User: The target is a phosphoglycolate phosphatase from Bacillota, possibly just one domain of it: MKLVVCFPGIGYHCDKPLLYYSRKLAACAGYDHTLLLQYTYHKDGLRGSPAALREAFDTLYAQAEAQLSAVDWPQYDDVLFLSKSIGTAVSAAFAQRHGIPCRQILYTPLSLTFAFAPQNALAFLGTADSWSDVSSVAAAARANGTPLCLYENANHSLETGNVLHDLATLQDVMQKTQTFIADTLH

The starting design is a 63-residue minibinder: MSFRMTATIDGVTLTFDVDEDFVSFVRFLARWIADNGGTEEERRRLADYLDVIDEYERRKAAQ

Predicted starting complex, target first:
Amino acid sequence: MKLVVCFPGIGYHCDKPLLYYSRKLAACAGYDHTLLLQYTYHKDGLRGSPAALREAFDTLYAQAEAQLSAVDWPQYDDVLFLSKSIGTAVSAAFAQRHGIPCRQILYTPLSLTFAFAPQNALAFLGTADSWSDVSSVAAAARANGTPLCLYENANHSLETGNVLHDLATLQDVMQKTQTFIADTLH
Amino acid sequence: MSFRMTATIDGVTLTFDVDEDFVSFVRFLARWIADNGGTEEERRRLADYLDVIDEYERRKAAQ
Repeated sequence: MKLVVCFPGIGYHCDKPLLYYSRKLAACAGYDHTLLLQYTYHKDGLRGSPAALREAFDTLYAQAEAQLSAVDWPQYDDVLFLSKSIGTAVSAAFAQRHGIPCRQILYTPLSLTFAFAPQNALAFLGTADSWSDVSSVAAAARANGTPLCLYENANHSLETGNVLHDLATLQDVMQKTQTFIADTLH
Repeated sequence: MSFRMTATIDGVTLTFDVDEDFVSFVRFLARWIADNGGTEEERRRLADYLDVIDEYERRKAAQ
């Protein structure tokens, strides 16, 4: 059986374009079991301080633990995590701490994401993403051996504000996502 | 300044460019673990990264 789990960001839920289309591609590739995480978190201080980041991560991680507590991981022979922003840190931490063999797609990861050394992952990041030190995140990805696709002038949604350009960007992101999903674990 | 360095990180040998952006990441990670704790695996990885930036600083100082 094949399972896909979606780890959203704060304010970037699983029906937003990056997670919506990527989980549809997973379904087309045979991931017939889908879990969509939801957070009950409303603070807007994620960009602020280290304390705000810790509070957000701890809250969201605890909610992921609760929502995934009943999953029988051994019954799945193929597990895919799709994640966004702080959800990439939650995803990587969950996989590491539970020893889950999975592949991960990391949409707009944070520096914190690489504290958990995500394995078998592909990452996507905009060079104008204001939520992190983009060059530092890119350096962390290289040191972790994580392939990273960069999108010039794109923000934390992988958008520039030019709608037709942004649709072309989304197509490119989804093409790379589809290729990653189609490959076997290596 | 950038040096191409080979290092073993949590038992995996990698060759990559080490520069001030990588130092910035390691400083973030060290602060995070100091303030919040970390698993043994996370602490081991940090220790390996700290060895890399120690060597980077030695090479930079020798220029």

Where do they meet?

Expert: On a mostly helical surface of the target, running from L53 and R54 across S111, L112, F114 and A115 to the stretch between S135 and N144. The binder's first helix lays F22, F25, F28, L29 and W32 along it. Around that hydrophobic row, binder D19 and E42 form salt bridges with target R142 and R97, while binder D21 and N36 hydrogen-bond to target S135 and R54. Every structure and outcome here is computed, and none is a laboratory measurement.

User: Call the best design so far the baseline. What happens when the first trial makes the swaps D10A, N36F and E41Q in the binder?

Expert: Together they are predicted to be advantageous, and this becomes the baseline. In the first helix, N36 packed against target R54 and hydrogen-bonded to it. F36 keeps the packing, has a backbone hydrogen bond with R54 and also reaches target P50. An aromatic ring suits both a proline and the long stem of an arginine, which may explain the gain, though no swap is isolated.

Binder position 10, in a loop, has no steady target contact either way, and Q41 only grazes the target Q96 that E41 rested on. Binder F28 and W32 also lose touch with target L53 and F57, respectively.

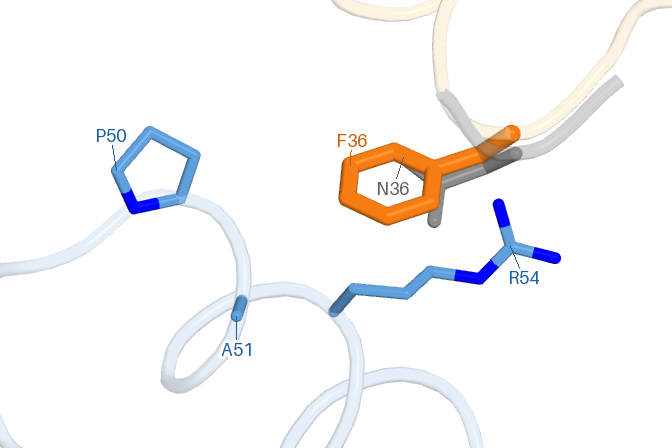
N36F beside target P50, A51 and R54, with the old side chain in gray, the new one in orange and target residues in blue. Each close-up shows one of several predicted models, with close polar atoms joined by dashes; only those that persist from model to model count as bonds in the text.

User: What about F36L with V52A?

Expert: The pair is predicted to be severely damaging, so the baseline stays. L36 still lies against target R54, but the P50 contact and the backbone hydrogen bond are gone. Binder position 52, in the second helix, has no steady target contact with either side chain. Trimming it might loosen the binder's own fold, so the loss cannot be pinned on the leucine.

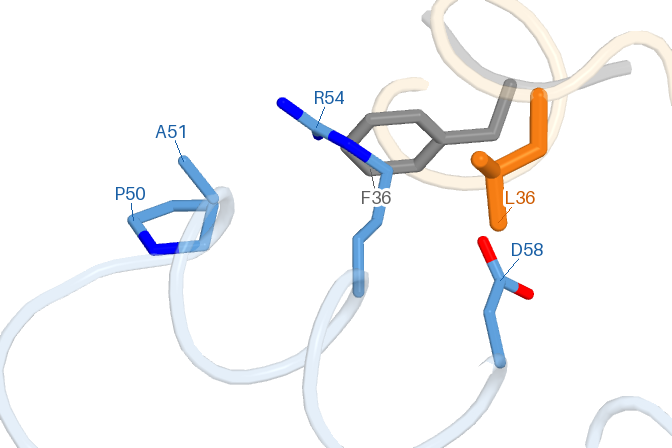
F36L with target P50, A51, R54 and D58.

User: How do D19R and L29F fare?

Expert: They are predicted to be damaging, and neither is kept. Binder D19, in a loop, paired with target R142, whereas R19 puts a positive charge beside another. Binder D21 takes up a salt bridge with R142 and gives up its hydrogen bond to target S135, and both it and binder F22 now touch target A139. F29 rests on target A115, as L29 did. Repulsion is a plausible cause, but the larger side chain at 29 could contribute.

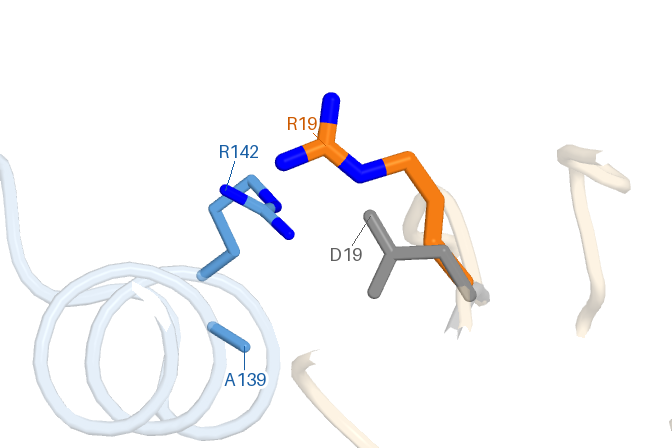
D19R near target A139 and R142.

User: And F25I on its own?

Expert: That single swap is predicted to be highly damaging and is dropped. In the first helix, F25 packs against target S111, F114 and A140 and has a backbone hydrogen bond with S136. With isoleucine, the binder has no reliable placement on the target, so there are no new contacts to describe. Isoleucine is hydrophobic too, which suggests that this spot needs the reach and flat shape of the ring.

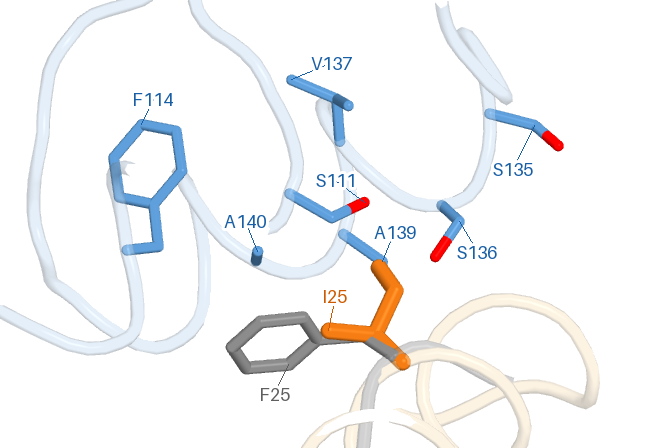
F25I, overlaid on the earlier design's pose, among target S111, F114, S135, S136, V137, A139 and A140.

User: What does F36L do alongside R45A?

Expert: Heavy damage is predicted, and the baseline stands. F36 held target P50 and R54, while R45, in the second helix, lay against target A117 and hydrogen-bonded to N144. Alanine is too short to do the same and has no polar side chain. The variant's position on the target is uncertain, perhaps because two separate supports weaken at once, but their shares cannot be separated.

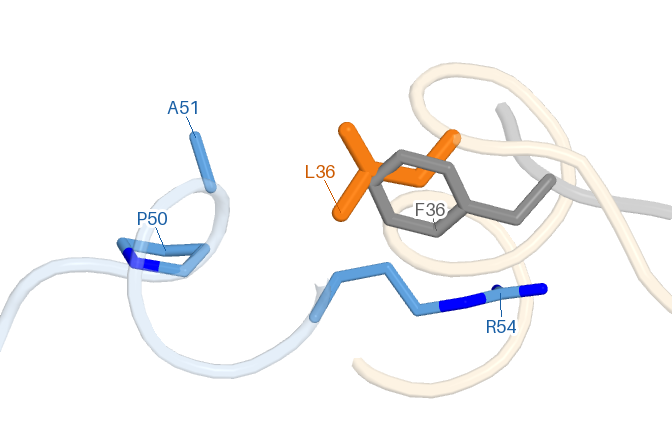
F36L next to target P50, A51 and R54.

User: What comes of D17P with D21S?

Expert: The combination is predicted to be advantageous, and both swaps enter the baseline. On the binder's second strand, D17 only brushed target R142, whereas P17 packs against it. In the first helix, S21 keeps the packing and hydrogen bond that D21 had with target S135 and adds a backbone hydrogen bond with S136. Proline offers a compact nonpolar surface, and a small hydroxyl side chain seems a good match for the target's serines. Either swap, or both, could account for the gain.

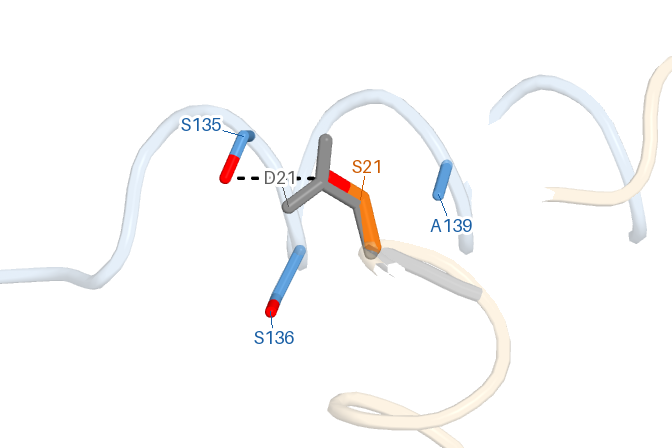
D21S with target S135, S136 and A139.

User: How does F22Y compare?

Expert: It is predicted to be very damaging and is not carried forward. Binder F22 rests on target A143, and Y22 keeps that contact while adding A139, so the contacts alone don't explain the drop. One possibility is that the added hydroxyl sits in nonpolar surroundings without a hydrogen-bond partner.

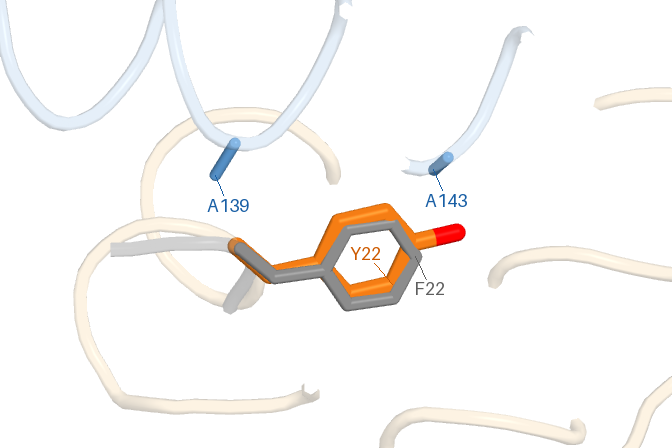
F22Y beside target A139 and A143.

User: And F22V at the same position?

Expert: Valine is predicted to be tolerated, about level with the baseline, which keeps F22. V22 touches target A139 instead of A143, and binder F25 picks up A143. Binder F16 gains a contact with target R142, and binder R45 hydrogen-bonds to the backbone of target F114, while binder S21 loses its hold on target S135 and S136. These shifts may offset one another. Taken with the tyrosine, this suggests that nonpolar character matters more at 22 than a ring does.

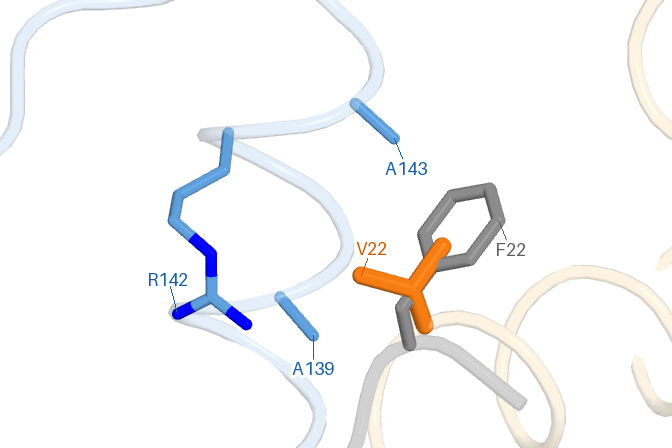
F22V with target A139, R142 and A143.

User: What is the outcome for F28L with R45A?

Expert: This trial is predicted to be severely damaging, leaving the baseline as it is. Binder F28 covered target S111 and L112, and R45 reached target A117 and N144. With both shortened, no dependable binding arrangement emerges. Both trials containing R45A fare badly, which casts suspicion on it, but each also replaces a phenylalanine.

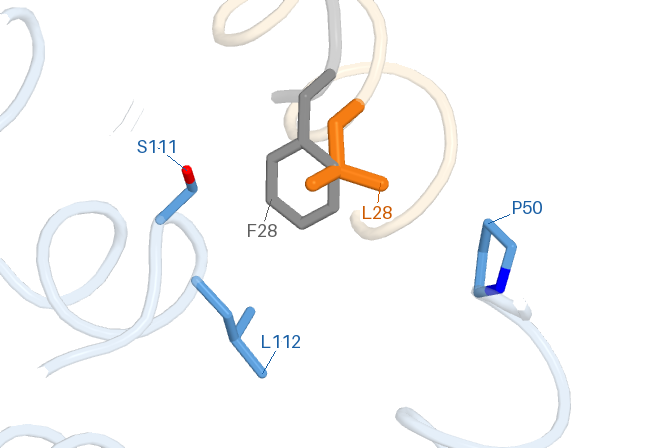
F28L near target P50, S111 and L112.

User: What about L14A together with F25I?

Expert: Again the swaps are predicted to be highly damaging, and neither stays. L14, on the binder's second strand, only skimmed target A143 and N144, while F25 was seated against target S111, F114 and A140. The variant cannot be placed with confidence. F25I did that by itself, so this says little about alanine at 14.

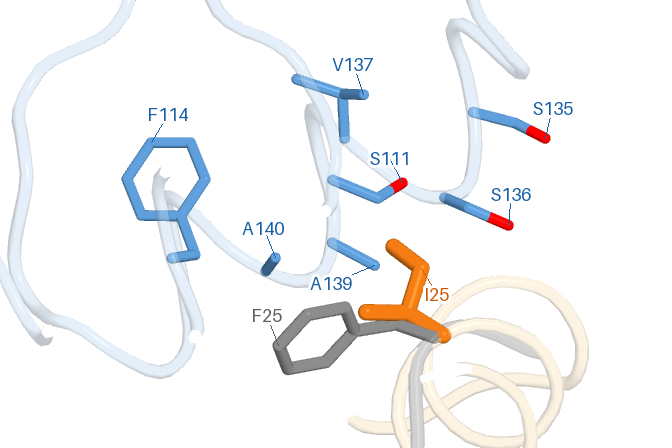
F25I, superimposed on the earlier design's pose, with target S111, F114, S135, S136, V137, A139 and A140.

User: What does L14R do?

Expert: Arginine there is predicted to be advantageous and joins the baseline. Where leucine hardly reached the target, R14 packs against target N144 and G145 and hydrogen-bonds to the backbone of N144. These residues lie where a target helix ends, a place that typically leaves backbone carbonyls exposed. A long side chain with a hydrogen-bond donor at its tip probably suits that, and this time the gain belongs to one swap.

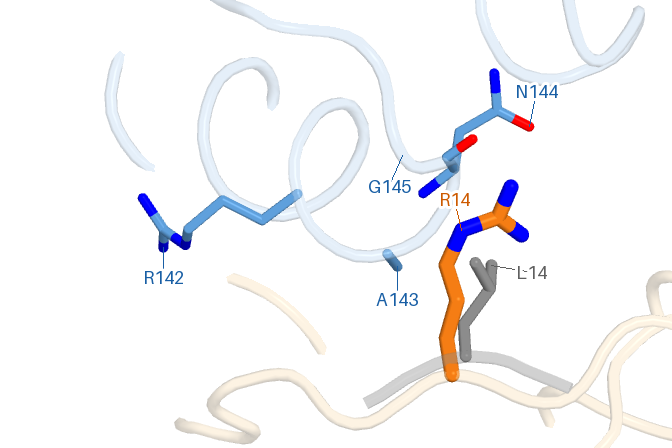
L14R alongside target R142, A143, N144 and G145.

User: And arginine at 25, F25R?

Expert: The prediction is that it is severely damaging, so F25 remains. The ring's packing on target S111, F114 and A140 gives way to an unresolved placement of the binder. Arginine has the length, but its charge is likely costly to bury there. Neither it nor isoleucine reproduces a rigid, nonpolar ring.

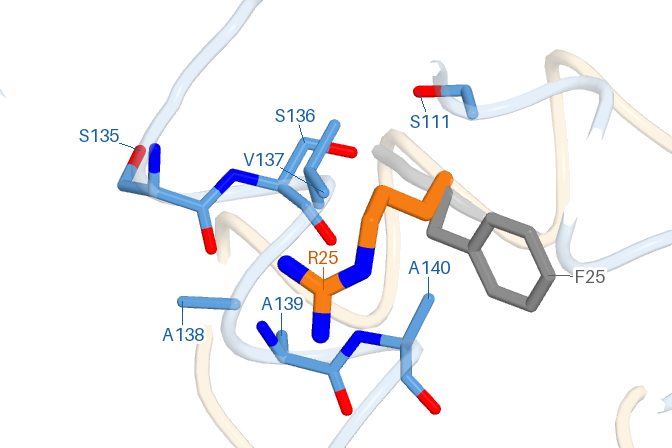
F25R, laid over the earlier design's pose, with target S111, S135, S136, V137, A138, A139 and A140.

User: How does F36E turn out?

Expert: Glutamate is predicted to be tolerated, with no real gain or loss, and the baseline keeps F36. In this baseline the ring touches target P50, A51 and R54. E36 gives up P50, A51 and the backbone hydrogen bond, but still packs on R54 and forms a salt bridge with it. Binder F28 and W32 also regain target L53 and F57, respectively. It appears that R54 can be served by either a ring or an opposite charge, and the leucine tried earlier offers neither.

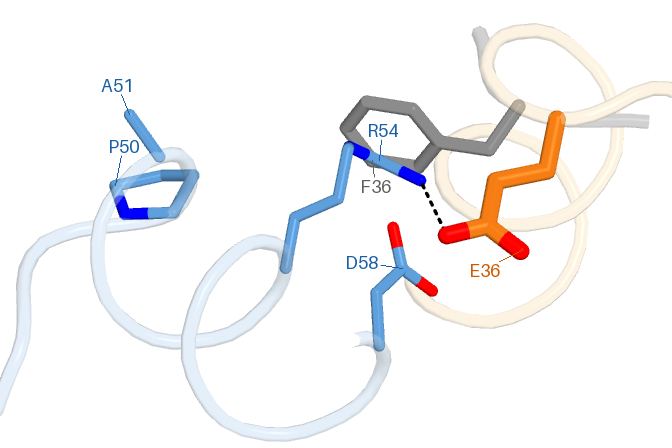
F36E with target P50, A51, R54 and D58.

User: What happens with F22V, F25N and F36Q at once?

Expert: The set is predicted to be heavily damaging and is discarded. It removes the rings that met target A143, the patch around F114 and the patch around R54, and no trustworthy arrangement remains. F22V was tolerated alone, and the other replacements of F25 fared badly, so the small, polar N25 is the likeliest cause. F36Q or the combination may add to it.

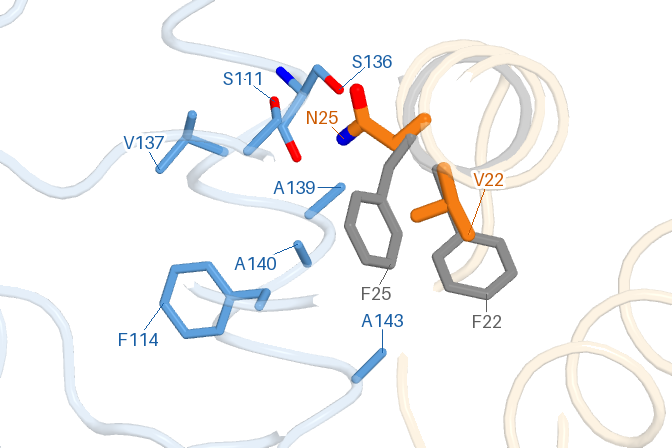
F25N and F22V, overlaid on the earlier design's pose, with target S111, F114, S136, V137, A139, A140 and A143.

User: And F16E?

Expert: That swap is predicted to be damaging and is left out. F16, on the second strand, packs against target A143. E16 loses this and only grazes target R142, with no salt bridge, while binder R14 stops packing on target N144. The glutamate seems to surrender nonpolar contact without gaining a charge partner.

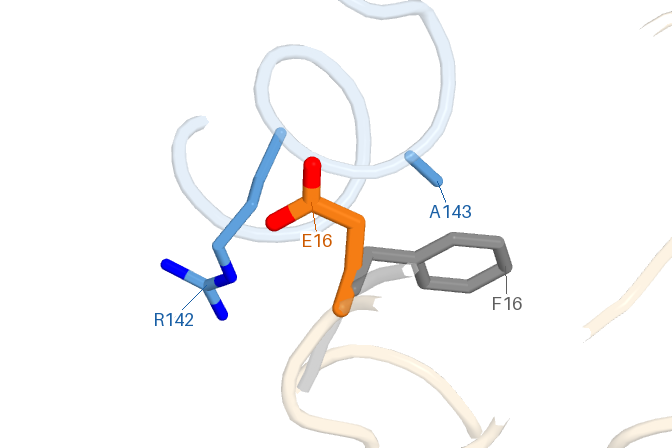
F16E beside target R142 and A143.

User: Which design comes out best overall?

Expert: The one carrying D10A, L14R, D17P, D21S, N36F and E41Q. It is predicted to be far better than the start, with a confidently modelled interface: MSFRMTATIAGVTRTFPVDESFVSFVRFLARWIADFGGTEQERRRLADYLDVIDEYERRKAAQ

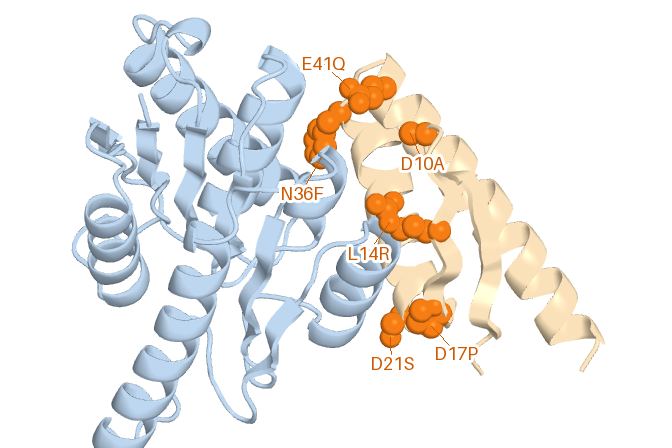
The whole final complex, with the target in pale blue, the binder in pale orange and side chains that differ from the start as orange spheres.

User: So what does this target want from a binder?

Expert: The predictions favor a hydrophobic helix face built around F25, which sits against target S111, F114 and A140. Binder F28, L29 and W32 extend that face over target L112, A115 and L53, though none is tested alone. Near target A143, they favor phenylalanine over glutamate at binder position 16, and phenylalanine or valine at 22. At 36, phenylalanine or glutamate can partner target R54.

At the rim, they favor arginine at binder position 14, reaching the backbone of target N144. P17 against target R142 and S21 against target S135 are favored as a pair.

The clearest things to avoid are replacing F25 and putting tyrosine at 22. A positive charge at 19 beside target R142, leucine at 36 and alanine at 45 also look unfavorable, though each appears only alongside another swap.